Side-chain swaps in a nanobody against a putative adenylate kinase

The target is a putative adenylate kinase from Euryarchaeota.

Target sequence: MMIALSGTPGTGKTSVARELQKRGVPVTYATDTVGPYRIGEDPDRDTDIIDDERWVSEFTPVNGIVEGHLTHLLPADRIIILRCHPSILKDRLKKRGYSEVKIQENIEAEILDVTLAEAFDIHDEEKLYEIDTTHMDIAECADKIEEIIRGTAQPSIGIVDWLISCGDML

Starting nanobody, numbered sequentially along the chain: EVQLVESGGGLVQPGRSLTLSCAASGFISSNDTFGWYRQAPGKQRELVAAIKIKNTFYADSVKGRFTISRDNAKNSIYLQMNSLRPEDTALYYCARWTVDFDSPKRVWGQGTQVTVSS

Backbone model:
């Protein structure tokens, strides 16, 4: 069984994935798999350009969690999307040293539900699980993910509406 | 790679209407998120309207006057602009939201000029 753990940068994916790994859950980090797919650099965003379509199409299914913010495009059995309040996300991204342009892009994507929309395009609604991490610690989030792994959690989408509460940040 | 081409800009009198079009090349999904942004001289680019499958956003300055819509058969997004004001004068950009491996990003068109003047 492969389970995708996705969400915009700053929603807590990596921290939660490390906690799950400590609990004995198999975890694959997408960043460890992209080397063969690197096709260039984007100097404006200080990042590598990855052949995303090839990575998705060639990804060999693994057992356990696959962590990364593009993993919602994989043919996983369950898709977990971490969400975070845009103001909290903004503070976290500032601490990571993101430029103002990159911060605004991530904030807008979280408010406009971009990751969920992409997942919804590919996967049946019954495979989708949103988790709002805004006021949730790592252990608590890992507990909820383990319920999803066991199949005891209900599918859930539409649990936040940042456009209503944070539209002024657009 | 998807490319966006805006059209429909021009010079119009205050109170009139104008329809902007954004044609996308390549495949787009009916769930893709699009936005219309504008940049007035000396100002920062601002989002004025956005659309996804079940929801829309409008900036306060354009609510009730502008309408964003999607025509999936034509691979196109539109901005209907009614009751135009001189303050709406700007270069208007279409943008598509996508997620690449590193982070979400906006893909921009080249823009179309709207000038509202007597």
């Amino acid at each position: 069984m492969m389970i995708a753990l996705s969400g915009t940068p700053g929603t807590g994916k990596t921290s939660v994935a490390r906690e799950l790994q400590k609990r004995g859950v198999p975890v694959t980090y997408a960043t460890d798999t992209v080397g063969p797919y690197r096709i260039g650099e984007d100097p404006d965003r200080d990042t590598d350009i990855i052949d995303d379509e090839r990575w998705v199409s060639e990804f060999t299914p693994v057992n356990g969690i696959v962590e990364g913010h593009l993993t919602h495009l994989l043919p996983a059995d369950r898709i977990i999307i971490l969400r975070c309040h845009p103001s909290i996300l903004k503070d976290r991204l500032k601490k990571r040293g993101y430029s103002e342009v990159k911060i605004q892009e991530n904030i807008e994507a979280e408010i406009l539900d971009v990751t969920l929309a992409e997942a919804f395009d590919i996967h049946d609604e019954e495979k989708l699980y949103e988790i709002d991490t805004t006021h949730m610690d790592i252990a608590e989030c890992a507990d909820k993910i383990e319920e999803i792994i066991r199949g005891t959690a209900q599918p859930s989408i539409g649990i936040v509406d940042w456009l209503i509460s944070c539209g002024d940040m657009l | 790679e998807v490319q966006l081409v805006e059209s429909g800009g021009g010079l119009v009198q205050p109170g009139r209407s104008l329809t902007l079009s954004c044609a996308a090349s390549g495949f787009i999904s009916s769930n893709d998120t699009f936005g219309w942004y504008r940049q007035a001289p000396g100002k920062q680019r601002e989002l004025v309207a956005a659309i996804k499958i079940k929801n829309t956003f409008y900036a306060d300055s354009v609510k009730g006057r502008f309408t964003i819509s999607r025509d999936n058969a034509k691979n196109s997004i539109y901005l209907q602009m009614n009751s135009l004001r001189p303050e709406d004068t700007a270069l208007y950009y279409c943008a598509r939201w996508t997620v690449d491996f590193d982070s979400p990003k906006r893909v921009w068109g080249q823009g179309t000029q709207v000038t509202v003047s007597s």

Every structure and effect described here comes from a computational prediction of the complex, and none is measured.

The I53F mutant should bind the target less tightly than the starting design. In CDR2, I53 has no stable partner, whereas phenylalanine rests against target L116, A117 and F120. These added hydrophobic contacts do not explain the loss, and the swap is dropped.

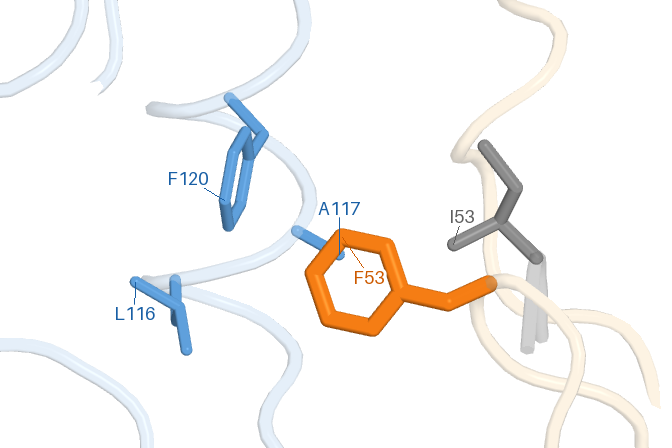
I53F beside target L116, A117 and F120, with the old side chain gray, the new one orange and target residues blue. Only one of the repeated predictions is pictured each time, with dashes for its possible hydrogen bonds; only those that persist from model to model count as bonds in the text.

Here's what P104A does in the model: it raises affinity. The CDR3 proline lies against target P9, N106 and A109. Alanine keeps only N106 but adds a backbone hydrogen bond to it, plausibly because it has the amide hydrogen that proline lacks. Binder W97 also trades contact with target A109 for a hydrogen bond to E108. This becomes the best design so far.

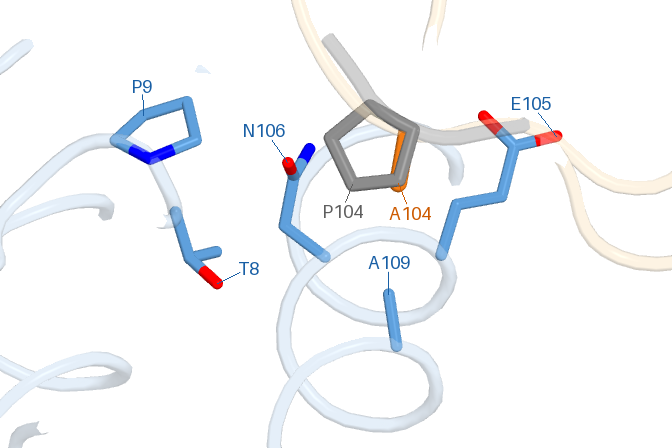
P104A beside target T8, P9, E105, N106 and A109.

Per the model, R106H probably leaves recognition of the target intact. The CDR3 arginine packs against target E105 and E108 and forms a salt bridge with E108. Histidine hydrogen-bonds to both and keeps the backbone bond to E105, which may offset the lost bridge. R106 stays.

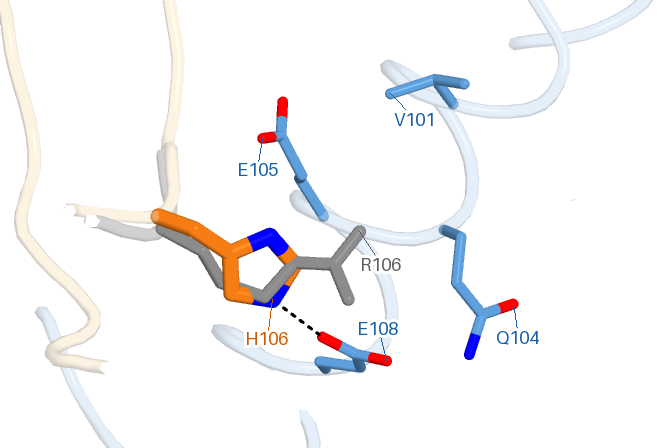
R106H beside target V101, Q104, E105 and E108.

The S30M+R106G mutant should bind far less tightly than the best design so far. In CDR1, S30 grazes target D121, while methionine finds no lasting partner. G106 keeps the backbone bond to target E105 but loses arginine's packing and its salt bridge to E108. Binder D102 also loses its bridge to target K102. Lost charge pairing is a plausible cause, though neither swap is isolated. Both are discarded.

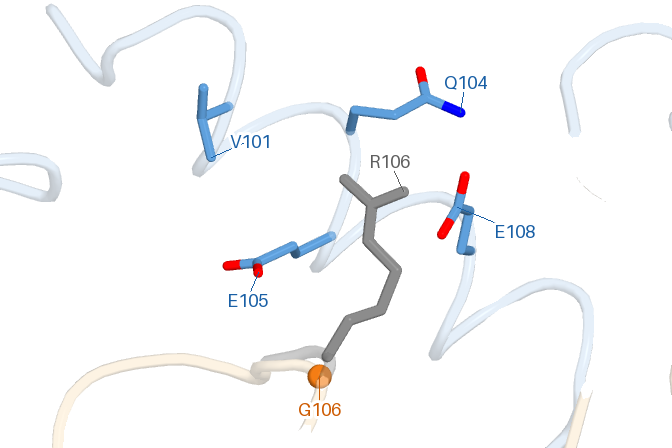
R106G beside target V101, Q104, E105 and E108.

Here's what S103P is predicted to do: it lowers affinity sharply. The CDR3 serine sits against target P9, but the mutant cannot be placed reliably, so its contacts are unknown. Proline may restrict the backbone in a way this loop cannot accommodate. S103 stays.

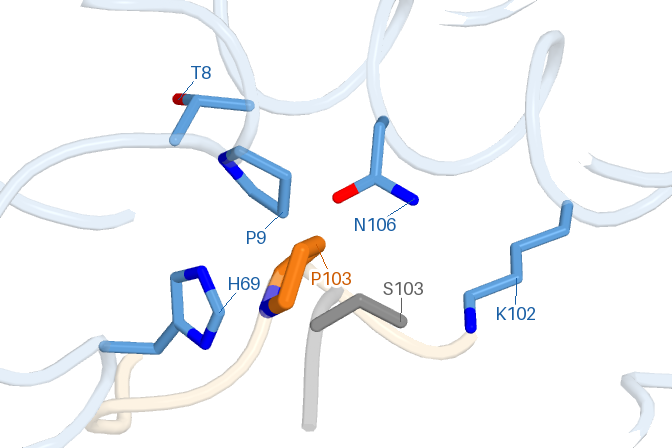
S103P laid onto the earlier pose, near target P9, H69, K102 and N106.

Per the model, S29R+I53L probably leaves recognition about the same. In CDR1, arginine gives up serine's hydrogen bond to target D121 but still touches it and reaches L73, while binder S30 and N31 gain backbone bonds to D121. I53 by now contacts target A117 and F120, and leucine adds L116. The extra contacts bring no net benefit, and neither swap is kept.

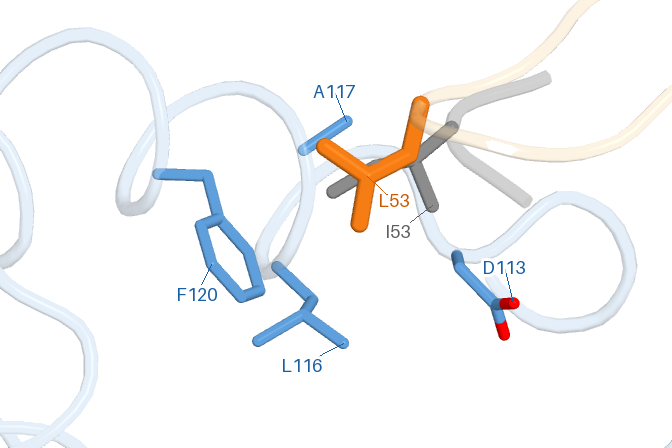
I53L beside target D113, L116, A117 and F120.

The T33Y+I53F mutant should bind much more weakly than the best design so far. T33, in CDR1, packs against target L112 and V114; tyrosine exchanges V114 for L163. F53 loses isoleucine's hold on target A117 and F120, and binder K52 no longer packs against target L112 and L163. Two larger rings may crowd this surface, and both are dropped.

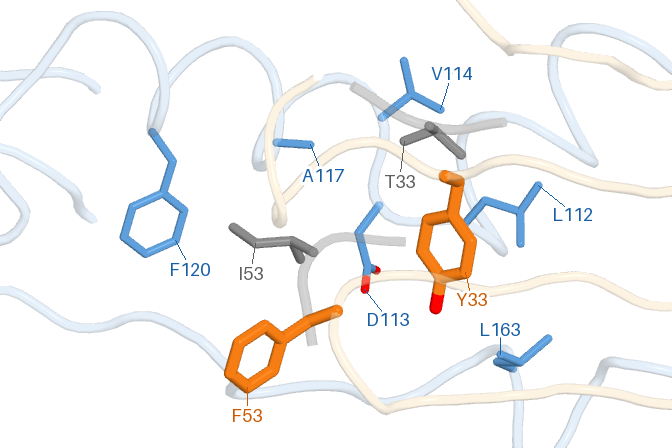
T33Y+I53F beside target L112, V114, A117, F120 and L163.

Here's the expected effect of S30R+D100R: it lowers affinity greatly. R30 loses serine's faint contact with target D121. In CDR3, D100 skims target D52, H69 and L70, whereas arginine only brushes E118. The pose shifts, and binder S29 and N31 lose contacts with target D121, so the damage seems to spread beyond the swapped sites. Neither swap survives.

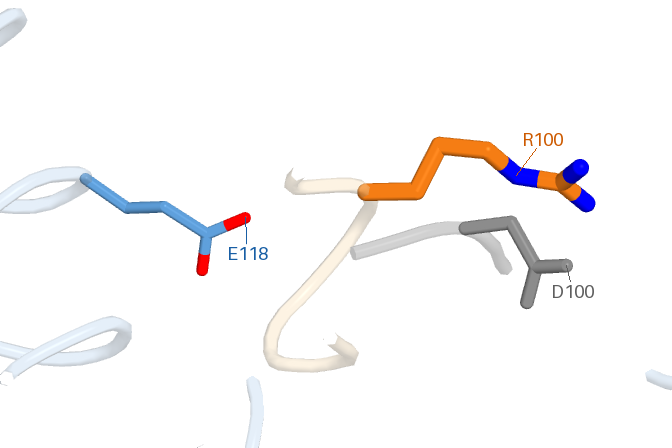
D100R near target E118, with the old binder laid onto the new pose.

Per the model, D102P probably impairs recognition. This CDR3 aspartate hydrogen-bonds to target T47, makes a backbone bond to H69 and pairs with the charge of K102. Proline loses all of these, and the nanobody adopts a different pose, with P102 just reaching target A109 and V114. That polar network may help orient the loop. D102 stays.

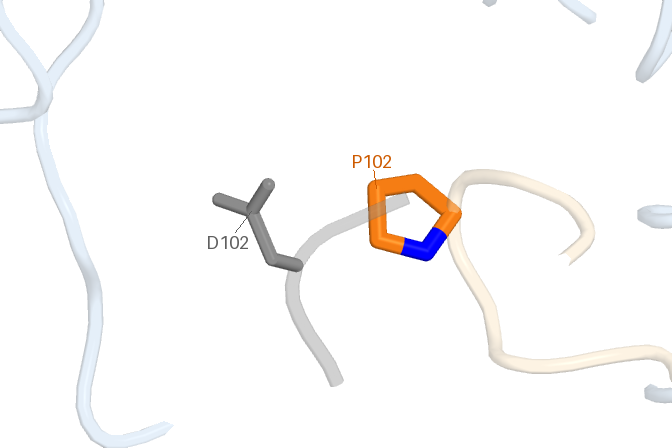
D102P, with the old binder laid onto the new pose and no target residue close enough to draw.

The F57Y mutant should bind about as well as the best design so far. In CDR2, F57 covers target L163, G167 and L170. Tyrosine loses G167 but keeps the leucines, suggesting that the ring does the work and the hydroxyl adds little. F57 is retained.

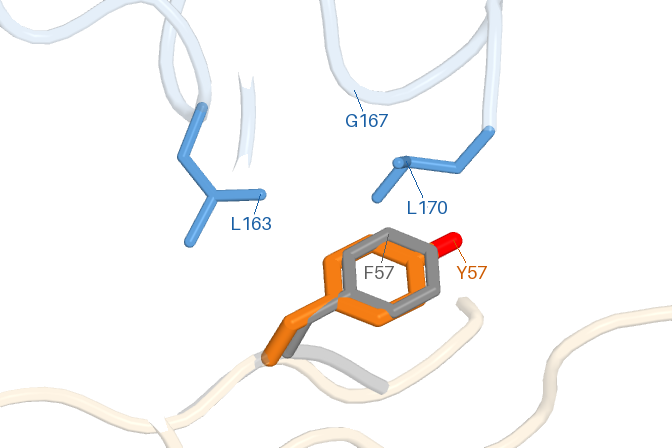
F57Y beside target L163, G167 and L170.

Here's what D100Y does in the model: it lowers affinity. Like aspartate, tyrosine only skims target D52, H69 and L70. Elsewhere, binder D102 loses its salt bridge to target K102, but binder K105 gains one to target D42. These mixed changes offer no clear explanation, and D100 stays.

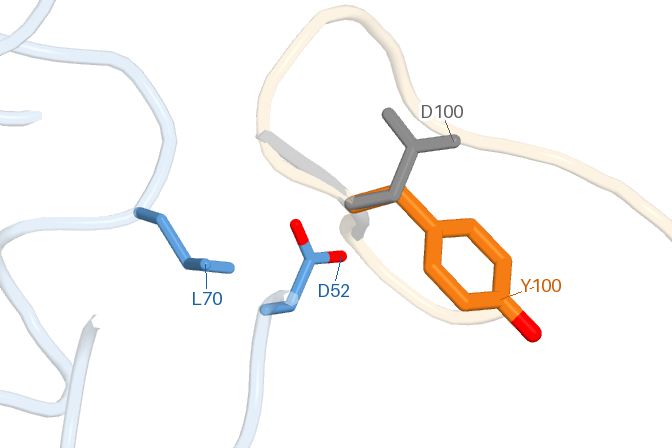
D100Y beside target D52 and L70.

Per the model, F101R+K105R probably weakens recognition. In CDR3, F101 nestles among target A30, T31, V34, I50 and W55. Arginine keeps only V34 and I50 of these and loses a backbone bond to target D52. K105 grazes target R45 and E105, whereas R105 presses its positive charge against R45. Poorer hydrophobic packing and repulsion could each contribute, and both swaps are rejected.

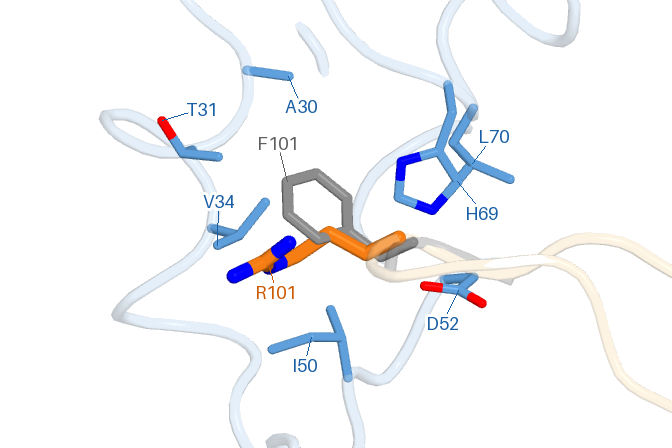
F101R beside target A30, T31, V34, I50, D52, H69 and L70.

The A50W mutant should bind far less tightly than the best design so far. A50, in CDR2, touches target L112, and tryptophan extends to L163 and L170 as well, while binder D102 stops packing against target T47. The contacts alone do not explain so large a loss, though the ring may be too bulky for a patch the binder already covers. A50 stays.

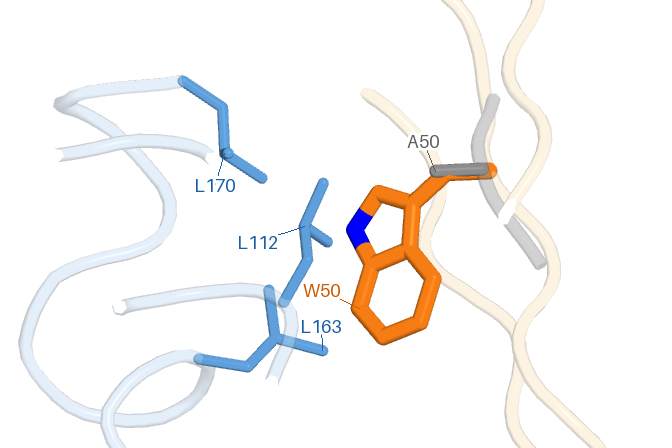
A50W beside target L112, L163 and L170.

Here's what T33V+T98V is predicted to do: it raises affinity. Each swap replaces a hydroxyl with a methyl while preserving shape. Position 33 still packs against target L112 and V114, nonpolar neighbors that plausibly suit valine better. Position 98, in CDR3, remains at the fringe of target V114 and E118. Binder I53 and W97 gain contacts with target L116 and A109, respectively. Both swaps enter the best design so far.

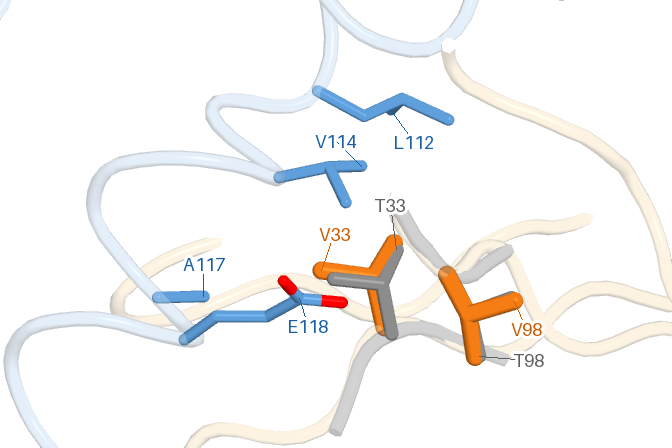
T33V+T98V beside target L112, V114, A117 and E118.

Per the model, N55D+S103G probably enhances recognition. In CDR2, N55 hardly reaches target L163, while aspartate packs against it, despite the nearby negative charge of target D161. G103 gives up serine's packing against target P9 and only brushes P9, H69 and N106. Glycine may ease a backbone shape that proline hindered, but the contacts do not reveal which swap helps. Both are carried forward.

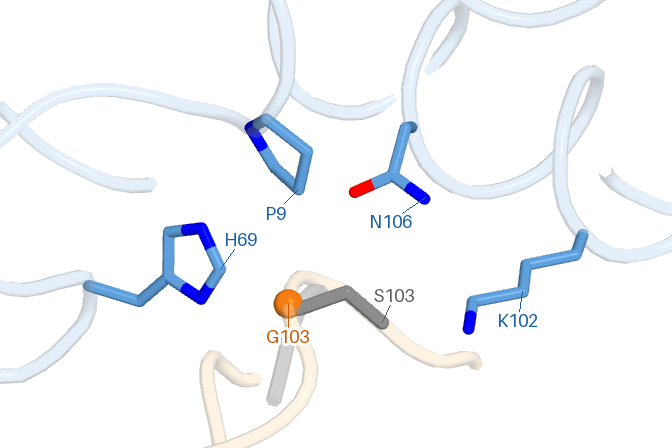
S103G beside target P9, H69, K102 and N106.

The D100Q+D102H mutant should bind about as well as the best design so far. Glutamine remains as loosely engaged with target D52, H69 and L70 as aspartate. H102 replaces the salt bridge to target K102 with a hydrogen bond to T47 and packing against T47 and D48, possibly an even trade. Neither swap is adopted.

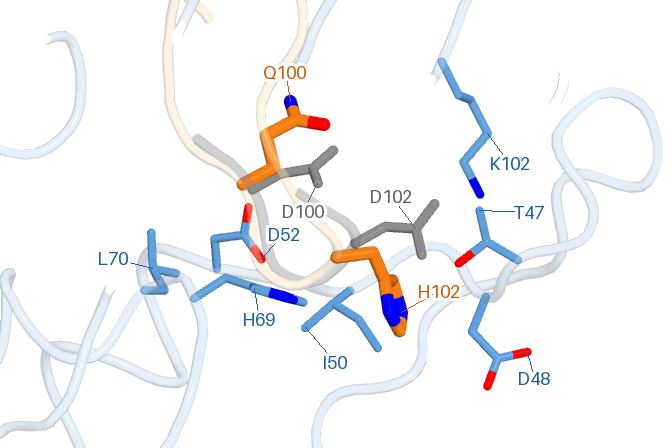
D100Q+D102H beside target T47, D48, D52, H69, L70 and K102.

Here's the expected effect of D32H+V33L: it lowers affinity. In CDR1, histidine turns a like-charge encounter with target D121 into a hydrogen bond, which looks favorable. Leucine, however, keeps target V114 while leaving L112 for A117, and binder N31, D55 and W97 each lose packing. A poorer fit at position 33 may outweigh the new bond, although the effects are not separated. Both swaps are dropped.

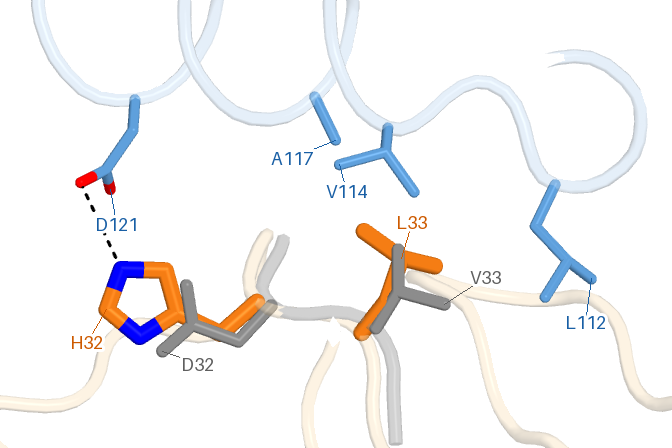
D32H+V33L beside target L112, V114, A117 and D121.

Per the model, V98T probably leaves recognition intact. Either residue makes only glancing contact with target V114 and E118. Since this reversal undoes half of T33V+T98V at no evident cost, T33V likely supplied that pair's gain. V98 stays.

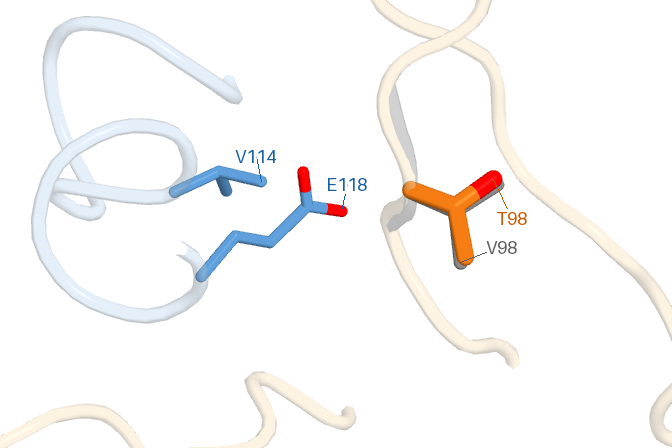
V98T beside target V114 and E118.

The best design overall carries T33V+N55D+T98V+S103G+P104A. It is predicted to bind far better than the starting nanobody, with a confidently modelled interface.

Final sequence: EVQLVESGGGLVQPGRSLTLSCAASGFISSNDVFGWYRQAPGKQRELVAAIKIKDTFYADSVKGRFTISRDNAKNSIYLQMNSLRPEDTALYYCARWVVDFDGAKRVWGQGTQVTVSS

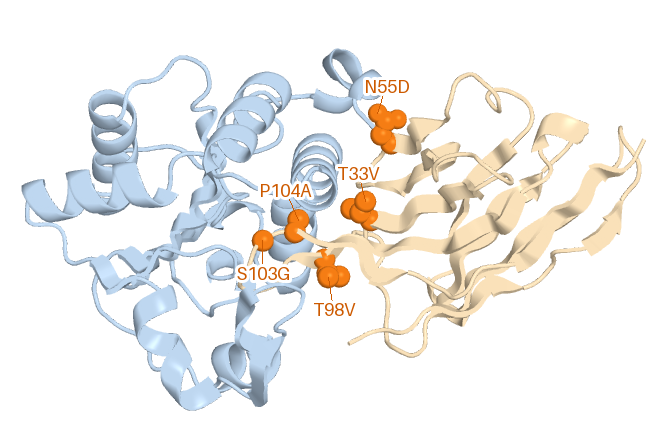
The final complex, with the target pale blue, the binder pale orange and the side chains that differ from the start as orange spheres.

The predictions favor closely fitted nonpolar side chains around target L112 and V114: valine at binder position 33 and alanine at 50, alongside W97. They also favor an aliphatic residue at 53 against target L116, A117 and F120, an aromatic ring at 57 over target L163 and L170, and phenylalanine at 101 among target V34, I50 and W55.

Around this packing, the favored designs offer polar partners: CDR1 for target D121, binder 102 for target K102 or T47, and arginine or histidine at binder 106 for target E105 and E108. Binder K52, never swapped, pairs with target D113. Small residues suit the CDR3 loop, with alanine at 104 and glycine at 103, the latter seen only together with binder D55. Position 98 accepts valine or threonine.

The predictions disfavor proline at binder positions 102 to 104, tryptophan at 50, phenylalanine at 53 and tyrosine at 100. Paired swaps also caution, less directly, against enlarging 33, placing arginine at 100 or 101, or removing the side chain at 106. On this target, modelled affinity improves with small changes in shape and polarity, and gains little from bulk that merely reaches more residues.